# Mutating a nanobody against ribosomal-protein-alanine N-acetyltransferase

The target is ribosomal-protein-alanine N-acetyltransferase from Candidatus Thermoplasmatota.

Target sequence: MEARIRDMVLEDLPWVVATAHRTLSERYRPSLFTDILARWPRGCLIAEASGRRVGFLMGALYGSEARVLMVAVVEEFRRRGIGTALMEEFERRAKESGAQRITLEVRTSNDGAIRLYRRLGYRVVGTLISYYADGSDAFLMEKVLEH

Starting nanobody, numbered sequentially: QVQLQESGGGLVQAGGSLRLSCAASGNISRIYSMGWYRQAPGKERELVASITSYGSTNYADSVKGRFTISRDNAKNTVYLQMNSLKPEDTAVYYCAAFVYQRSGYRSPGIPLEEYWGQGTQVTVSS

In silico complex, binder last:
């Protein structure tokens, strides 16, 4: 199965908001999504497979540092490399925009995601105490981008 | 919530050195990174150098080898040591801080808050 990664557009946002609500451990206001997309459209991605949207990634750029804010894959399409494809395209977009590194936060208990990010070249650079709403800690992970 | 106080700008001859300082105060425990940006007349603001709370640094290609960013954690101050200055370095230099949002909670997936200093002029004469 092949997934196509494309730019997120404004018309995708109702689907993105609904999908984030179903798949992520945190709740977000819809206006957050319009703000993220407007700030850096190139850093916001949709994954499509089998004629439908199956995943998304939203990022932000702060000078030469890019951040993954949210990434989600629809449950029935997980474990098919879609998350990896989203992350790899984001890295290409971040390099294109002059970023020298990418950072993200992940629950310290999420061993599977941590292993995936390590395979993609991310390393733990810090711990954020009580980062999530339920009081859980996060690792701050970083990948340095080659030029 | 975060206040930035810049100092150290001025007039210097080409080949000279200056050191900029940016002291952060207020709700500083949530700072993710601090850095220096510059804007010459008629040009876009550009990154000069940045440093994260965990010590990673970034530099614009135009300043690598000449400028060094550092941080004094005890004073919550970042420094930009500018050596071998060129007329092309003439600009207003702005300190910036990027901060995790929300007092009392961290909010994953939310963009960082941006705080900017008022700027300090650096003028390099030939």
């Amino acid at each position: 199965m092949e997934a196509r990664i494309r730019d997120m557009v404004l018309e995708d946002l109702p689907w993105v908001v609904a999908t984030a609500h179903r798949t992520l451990s945190e709740r977000y206001r819809p206006s957050l999504f319009t703000d993220i997309l407007a700030r850096w459209p190139r850093g916001c991605l949709i994954a499509e497979a089998s004629g439908r949207r199956v995943g998304f990634l939203m990022g932000a750029l702060y000078g030469s540092e890019a951040r993954v804010l949210m990434v989600a894959v629809v449950e029935e399409f997980r474990r098919r490399g879609i998350g990896t494809a989203l992350m790899e395209e984001f890295e290409r977009r971040a390099k294109e925009s002059g970023a020298q590194r990418i950072t993200l936060e992940v629950r310290t208990s999420n061993d599977g995601a941590i292993r995936l990010y390590r395979r993609l070249g991310y390393r733990v650079v810090g711990t954020l105490i009580s980062y999530y709403a339920d009081g859980s800690d996060a690792f701050l992970m970083e990948k340095v981008l080659e030029h | 919530q975060v206040q930035l106080q810049e100092s150290g700008g001025g007039l210097v001859q080409a080949g000279g050195s200056l050191r900029l300082s940016c002291a952060a105060s207020g709700n500083i425990s949530r700072i993710y990174s601090m850095g220096w940006y510059r804007q010459a007349p008629g040009k876009e603001r550009e990154l000069v150098a940045s440093i994260t709370s965990y010590g990673s640094t970034n530099y614009a290609d135009s300043v690598k080898g000449r400028f060094t960013i550092s941080r004094d954690n005890a004073k919550n101050t970042v420094y930009l040591q500018m050596n071998s200055l060129k007329p092309e370095d003439t600009a207003v230099y702005y300190c910036a801080a990027f901060v995790y949002q929300r007092s009392g909670y961290r909010s994953p997936g939310i963009p960082l808050e941006e705080y900017w200093g008022q700027g300090t002029q650096v003028t390099v004469s030939s």

All structures and effects here come from computer prediction, and real binding may differ.

1. How do Y59A and L112I affect the starting nanobody, the first parent? The backbone of CDR2 Tyr59 hydrogen-bonds to target Gln100, while CDR3 Leu112 lies against target Tyr62 and Arg67 and bonds to Tyr62 through its backbone. The mutant ranks far lower, with no reliable binding mode, so the parent stays. Isoleucine branches closer to the backbone and may fit poorly, but either mutation could be responsible.

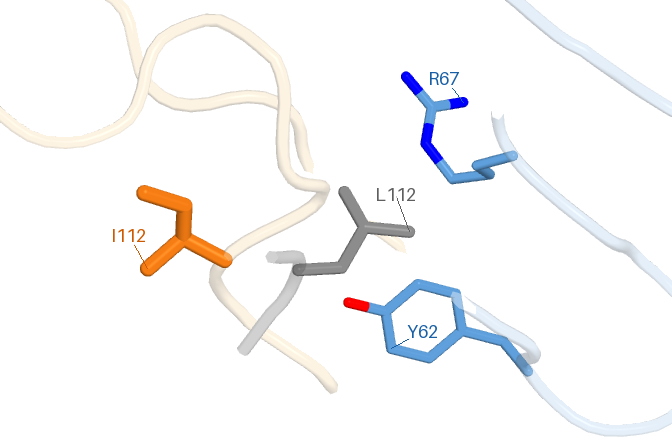
L112I beside target Tyr62 and Arg67, with the old side chain gray, the new one orange and target residues blue. The close-ups each come from a single predicted structure, whose polar contacts are dashed; the text follows the consensus of the predictions, so the two can differ.

2. What follows from Y100K and G109R in CDR3? Tyr100 hydrogen-bonds to target Glu105 and rests against it, Leu128 and Tyr131; Gly109 grazes target Leu32, Ile36, Leu69, Met70 and Tyr131. The pair is expected to reduce affinity sharply, and its placement is uncertain. Lysine lacks the ring, and arginine may crowd a largely nonpolar spot.

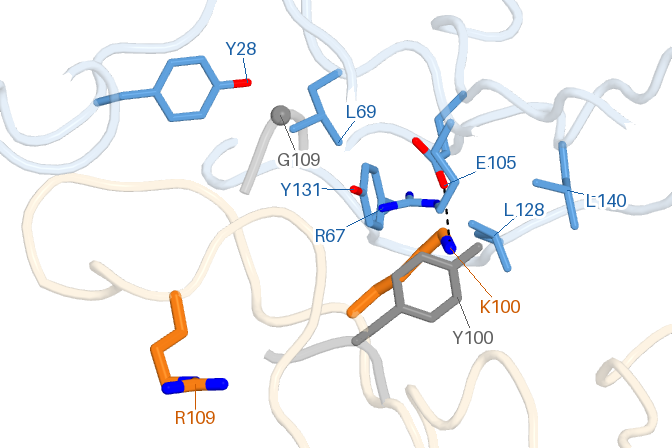
Y100K and G109R with target residues including Leu69, Glu105, Leu128 and Tyr131.

3. What if Y100G and G109Y swap those two residues, taking the ring away from target Glu105 and putting one near target Leu69? This ranks far lower, without a dependable pose. The swap may leave a gap at one site and overfill the other.

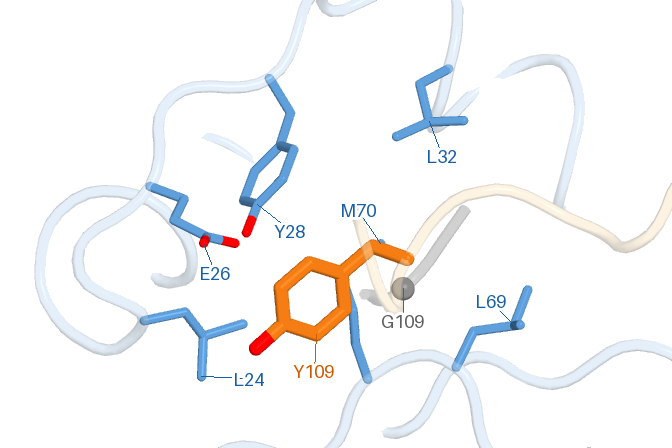
G109Y among target residues including Tyr28, Leu32, Leu69 and Met70.

4. How do Y54R and R106D fare? CDR2 Tyr54 covers target Val125, Leu140 and Glu142, hydrogen-bonding to the last, and CDR3 Arg106 leans on target Tyr131. They are expected to reduce affinity greatly, and the model cannot place the mutant with confidence. Losing the aromatic surface or the long arginine could each explain this.

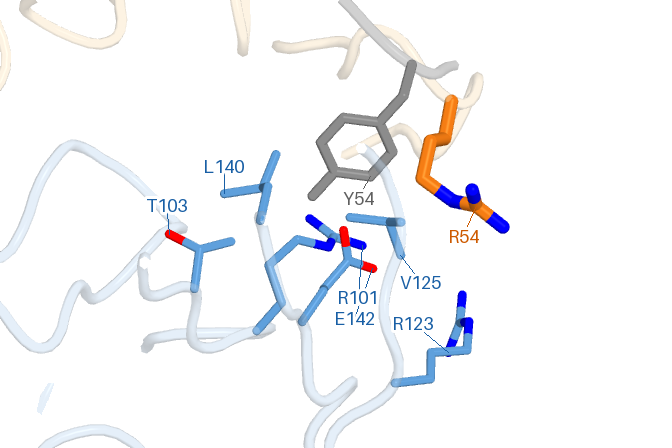
Y54R near target Val125, Leu140 and Glu142.

5. What do Y32G and R106W do? CDR1 Tyr32 hydrogen-bonds to target Glu65 and Thr103 and contacts Glu65 and Leu140; Arg106 meets target Tyr131. The mutant ranks far lower and has no settled pose. Glycine removes every side-chain contact at position 32, although the bulky tryptophan may also interfere.

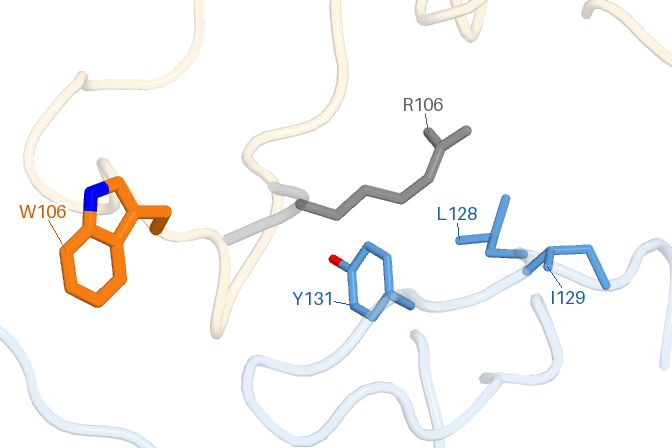
R106W, overlaid on the parent's pose, near target Leu128, Ile129 and Tyr131.

6. And Y32G with L112P, replacing the tyrosine at target Glu65 and the leucine at target Tyr62? This pair ranks lower, again with an uncertain pose. Besides the lost ring, proline has no backbone NH and restricts the loop, which might disturb the bond to Tyr62.

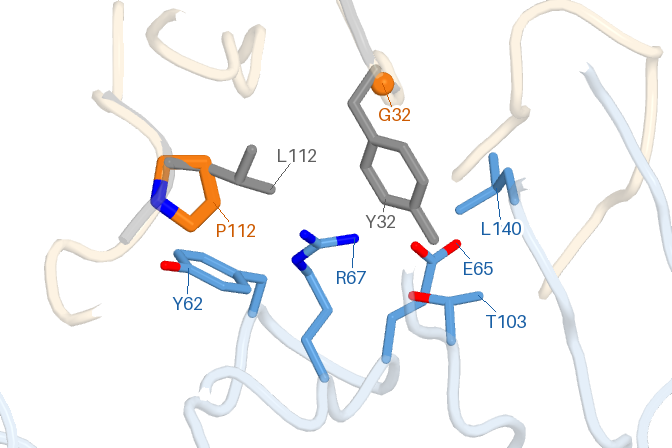
Y32G and L112P, overlaid on the parent's pose, with target Tyr62, Glu65, Arg67, Thr103 and Leu140.

7. What happens with Y100S alone, where tyrosine meets target Glu105, Leu128 and Tyr131? It is expected to reduce affinity, and no trustworthy pose emerges. Serine keeps a hydroxyl but is probably too short to reach Glu105 or cover the neighboring residues. The starting design remains the parent.

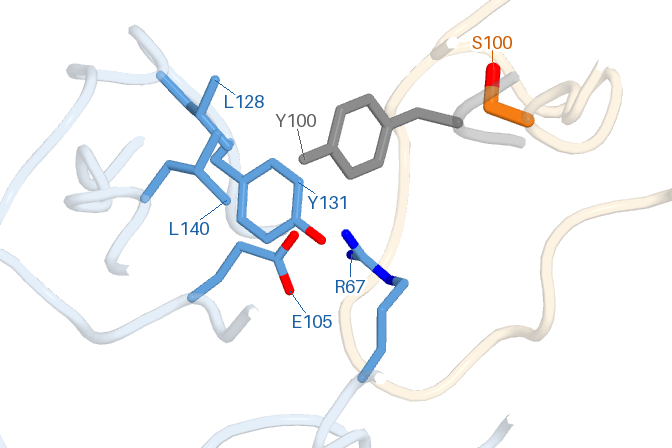
Y100S near target Glu105, Leu128 and Tyr131.

8. How do R30Y and S50Q compare with the parent? CDR1 Arg30 has no lasting target contact, and CDR2 Ser50 only brushes target Ser64 and Glu65. The mutant ranks higher and becomes the parent. Tyr30 makes no stable contact either, but Gln50 hydrogen-bonds to the backbone of target Tyr62 and Ser64 and lies against Glu65. Binder Tyr37 and Arg106 gain bonds to the backbone of target Gly63 and Ser130, respectively, while binder Tyr32 loses target Leu140. Glutamine's reach is a plausible explanation, though neither mutation is tested alone.

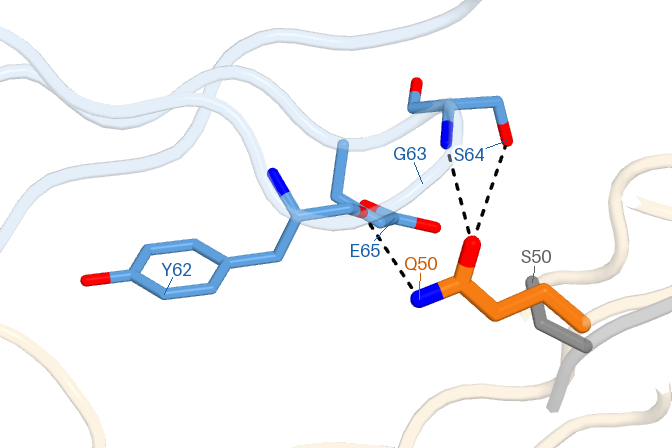
S50Q beside target Tyr62, Gly63, Ser64 and Glu65.

9. What comes of S103P, at a CDR3 serine with no persistent target contact? It is expected to enhance affinity and is carried forward. Pro103 also stays clear of the target; binder Tyr32 regains target Leu140, and binder Arg106 loses its bond to target Ser130. These shifts offer no clear explanation, but proline may steady the loop.

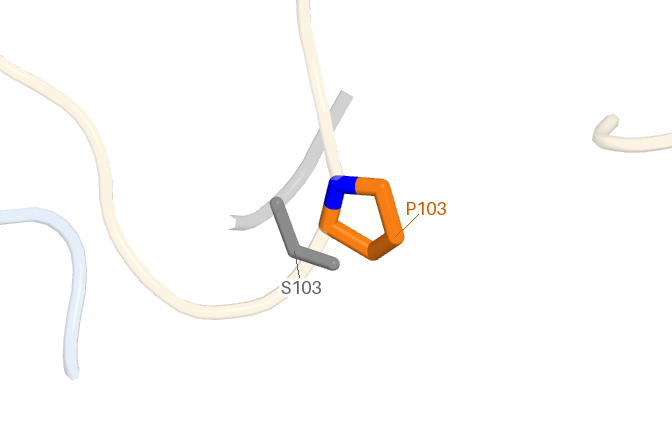
S103P, with no target residue close enough to show.

10. What about N58D with R106D? CDR2 Asn58 hydrogen-bonds to target Ser64, Glu65 and Arg101 and contacts Ser64 and Gln100. Arg106 rests on target Tyr131 and shares a backbone bond with Ala133. The mutant ranks far lower, with no convincing pose. Asp58 may be repelled by Glu65, but the charge reversal at 106 could matter as much.

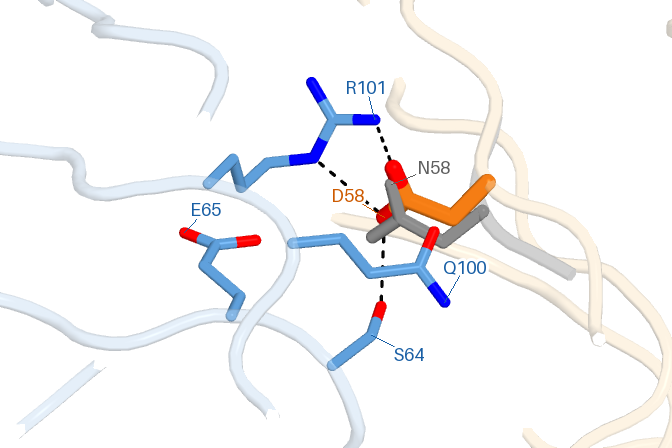
N58D near target Ser64, Glu65, Gln100 and Arg101.

11. How do the CDR3 mutations Y105M and E114D turn out? Tyr105 touches target Ala133, and Glu114 forms a salt bridge with target Arg39. They are expected to reduce affinity substantially, leaving the pose unresolved. Aspartate may be too short for the bridge, or methionine a poor substitute for the ring.

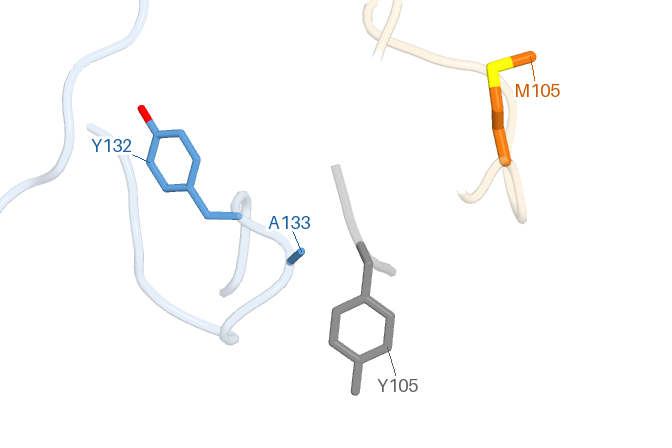
Y105M, overlaid on the parent's pose, beside target Tyr132 and Ala133.

12. What does E114R do by itself, at the glutamate paired with target Arg39? It ranks far lower and cannot be placed reliably. An attraction between opposite charges probably becomes a repulsion between two arginines.

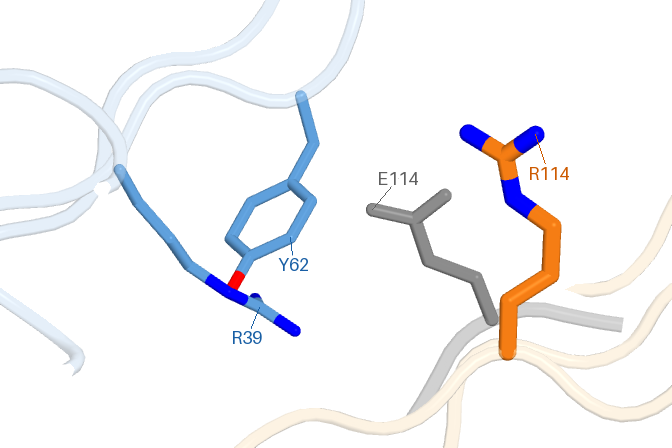
E114R near target Arg39 and Tyr62.

13. What is the effect of S29F and G104I? CDR1 Ser29 has no regular target contact, and CDR3 Gly104 skims target Ser130 and Tyr131. The mutant ranks far lower, with its pose in doubt. Such sparse contacts do not explain the drop; perhaps the loop needs glycine's flexibility.

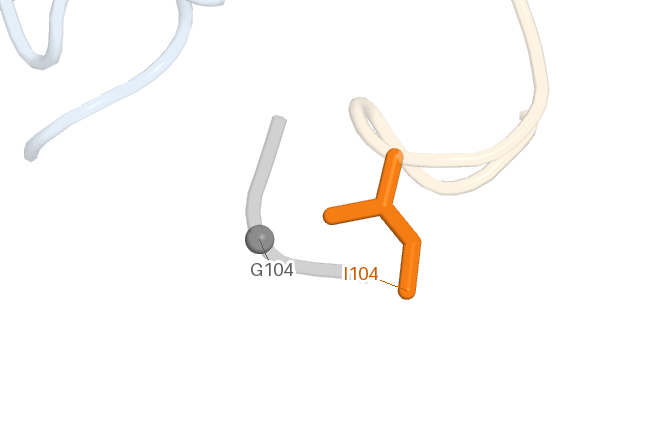
G104I, overlaid on the parent's pose, with no target residue close enough to show.

14. Where do N58Y and F98Y land? Asn58 bonds to target Ser64, Glu65 and Arg101, and CDR3 Phe98 sits against target Tyr62. The pair is expected to enhance affinity, making this mutant the parent. Tyr58 retains contact with target Ser64 and Gln100 but drops the hydrogen bonds, binder Tyr59 loses its bond to Gln100, and Tyr98 still meets Tyr62. The contacts do not account for the gain, though a broader surface at 58 might contribute.

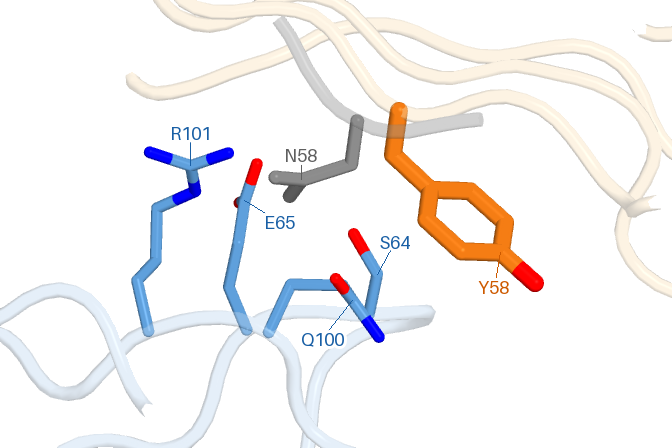
N58Y beside target Ser64, Glu65, Gln100 and Arg101.

15. What results from Q50S with R106D? Gln50 now hydrogen-bonds to the backbone of target Tyr62 and Ser64, and to the Ser64 and Glu65 side chains; Arg106 contacts target Tyr131. The mutant ranks far lower. Ser50 merely grazes Ser64 and Glu65, and Asp106 keeps no stable contact. Both shorter side chains seem to fall short of their partners.

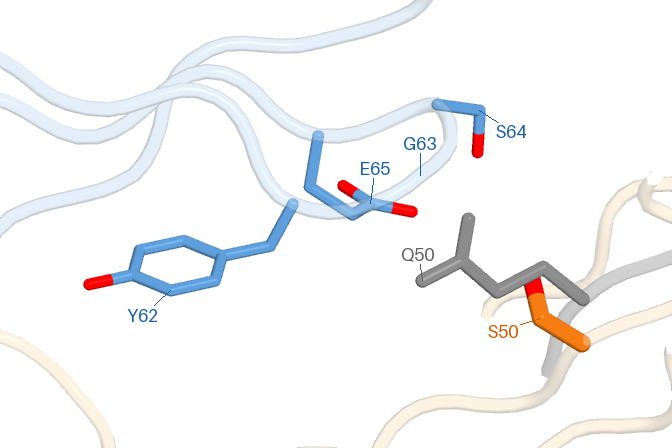
Q50S near target Tyr62, Gly63, Ser64 and Glu65.

16. How do Q50L and Y58L perform, replacing the glutamine bonded to target residues Tyr62, Ser64 and Glu65 and the ring against target Ser64 and Gln100? They are expected to reduce affinity steeply. Leu50 only brushes target Tyr62 and Gly63, while Leu58 touches Ser64, Glu65, Gln100 and Arg101. Binder Tyr37 gains contact with Gly63, but binder Tyr32 stops resting on target Arg67 and Thr103. Leucine's side chain cannot hydrogen-bond, which may be costly on this polar patch.

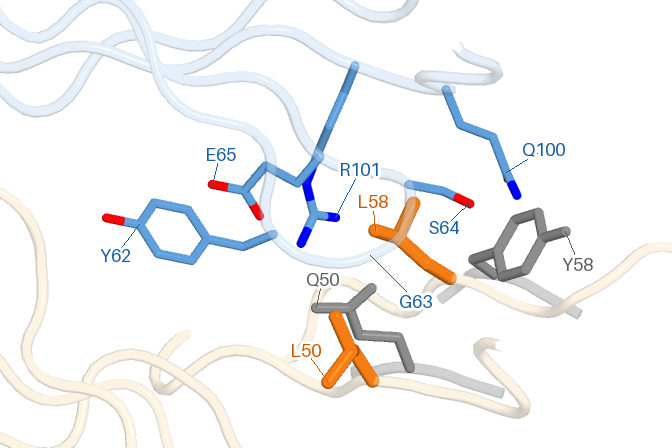
Q50L and Y58L with target Tyr62, Gly63, Ser64, Glu65, Gln100 and Arg101.

17. What does Y100V do to the site formed by target Glu105, Leu128 and Tyr131? It ranks lower, so the parent stays. Val100 reaches only Tyr131, and binder Tyr32 loses contact with target Arg67. Together with Y100S, this suggests that neither a small hydrophobe nor a short hydroxyl side chain replaces tyrosine.

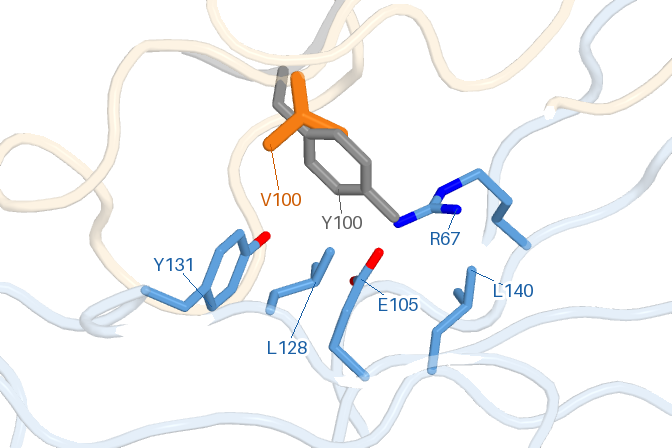
Y100V near target Arg67, Glu105, Leu128 and Tyr131.

The best design is mutant 14, carrying R30Y, S50Q, N58Y, F98Y and S103P. It ranks far higher than the start, and its interface is predicted with confidence.

Final sequence: QVQLQESGGGLVQAGGSLRLSCAASGNISYIYSMGWYRQAPGKERELVAQITSYGSTYYADSVKGRFTISRDNAKNTVYLQMNSLKPEDTAVYYCAAYVYQRPGYRSPGIPLEEYWGQGTQVTVSS

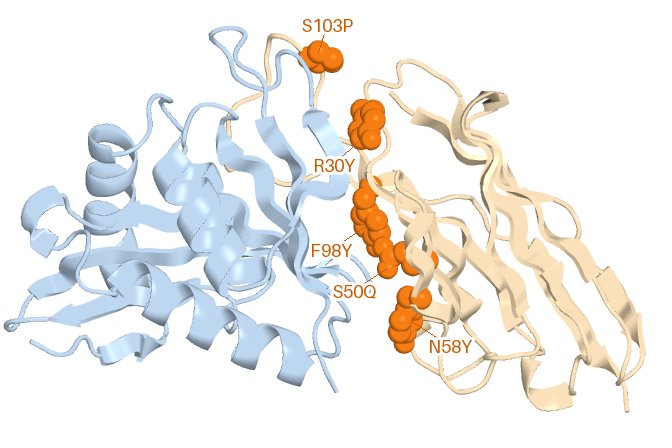
The final complex, with the target pale blue, the nanobody pale orange and the mutated side chains as orange spheres.

The predictions favor a binder with tyrosine at 100, reaching target Glu105, Leu128 and Tyr131, and glutamate at 114, opposite target Arg39. Proline is preferred over serine at 103, away from the target. Single mutations support these three choices.

Evidence from paired mutations is less direct. It favors a long, neutral hydrogen-bonding side chain such as glutamine at 50, facing the target's Tyr62–Glu65 stretch. It also favors tyrosines at 32 against target Glu65 and Thr103, at 54 against Val125, Leu140 and Glu142, at 58 against Ser64 and Gln100, and at 98 against Tyr62. In CDR3, the best design keeps Arg106 on target Tyr131, Leu112 on target Tyr62 and Arg67, and Pro111 on target Leu32 and Ile36.

The predictions argue against small side chains at 100 and a positive charge at 114. More tentatively, they discourage stripping the ring from 32, placing aspartate at 106, using serine or leucine at 50, and adding bulk at Gly104 or Gly109.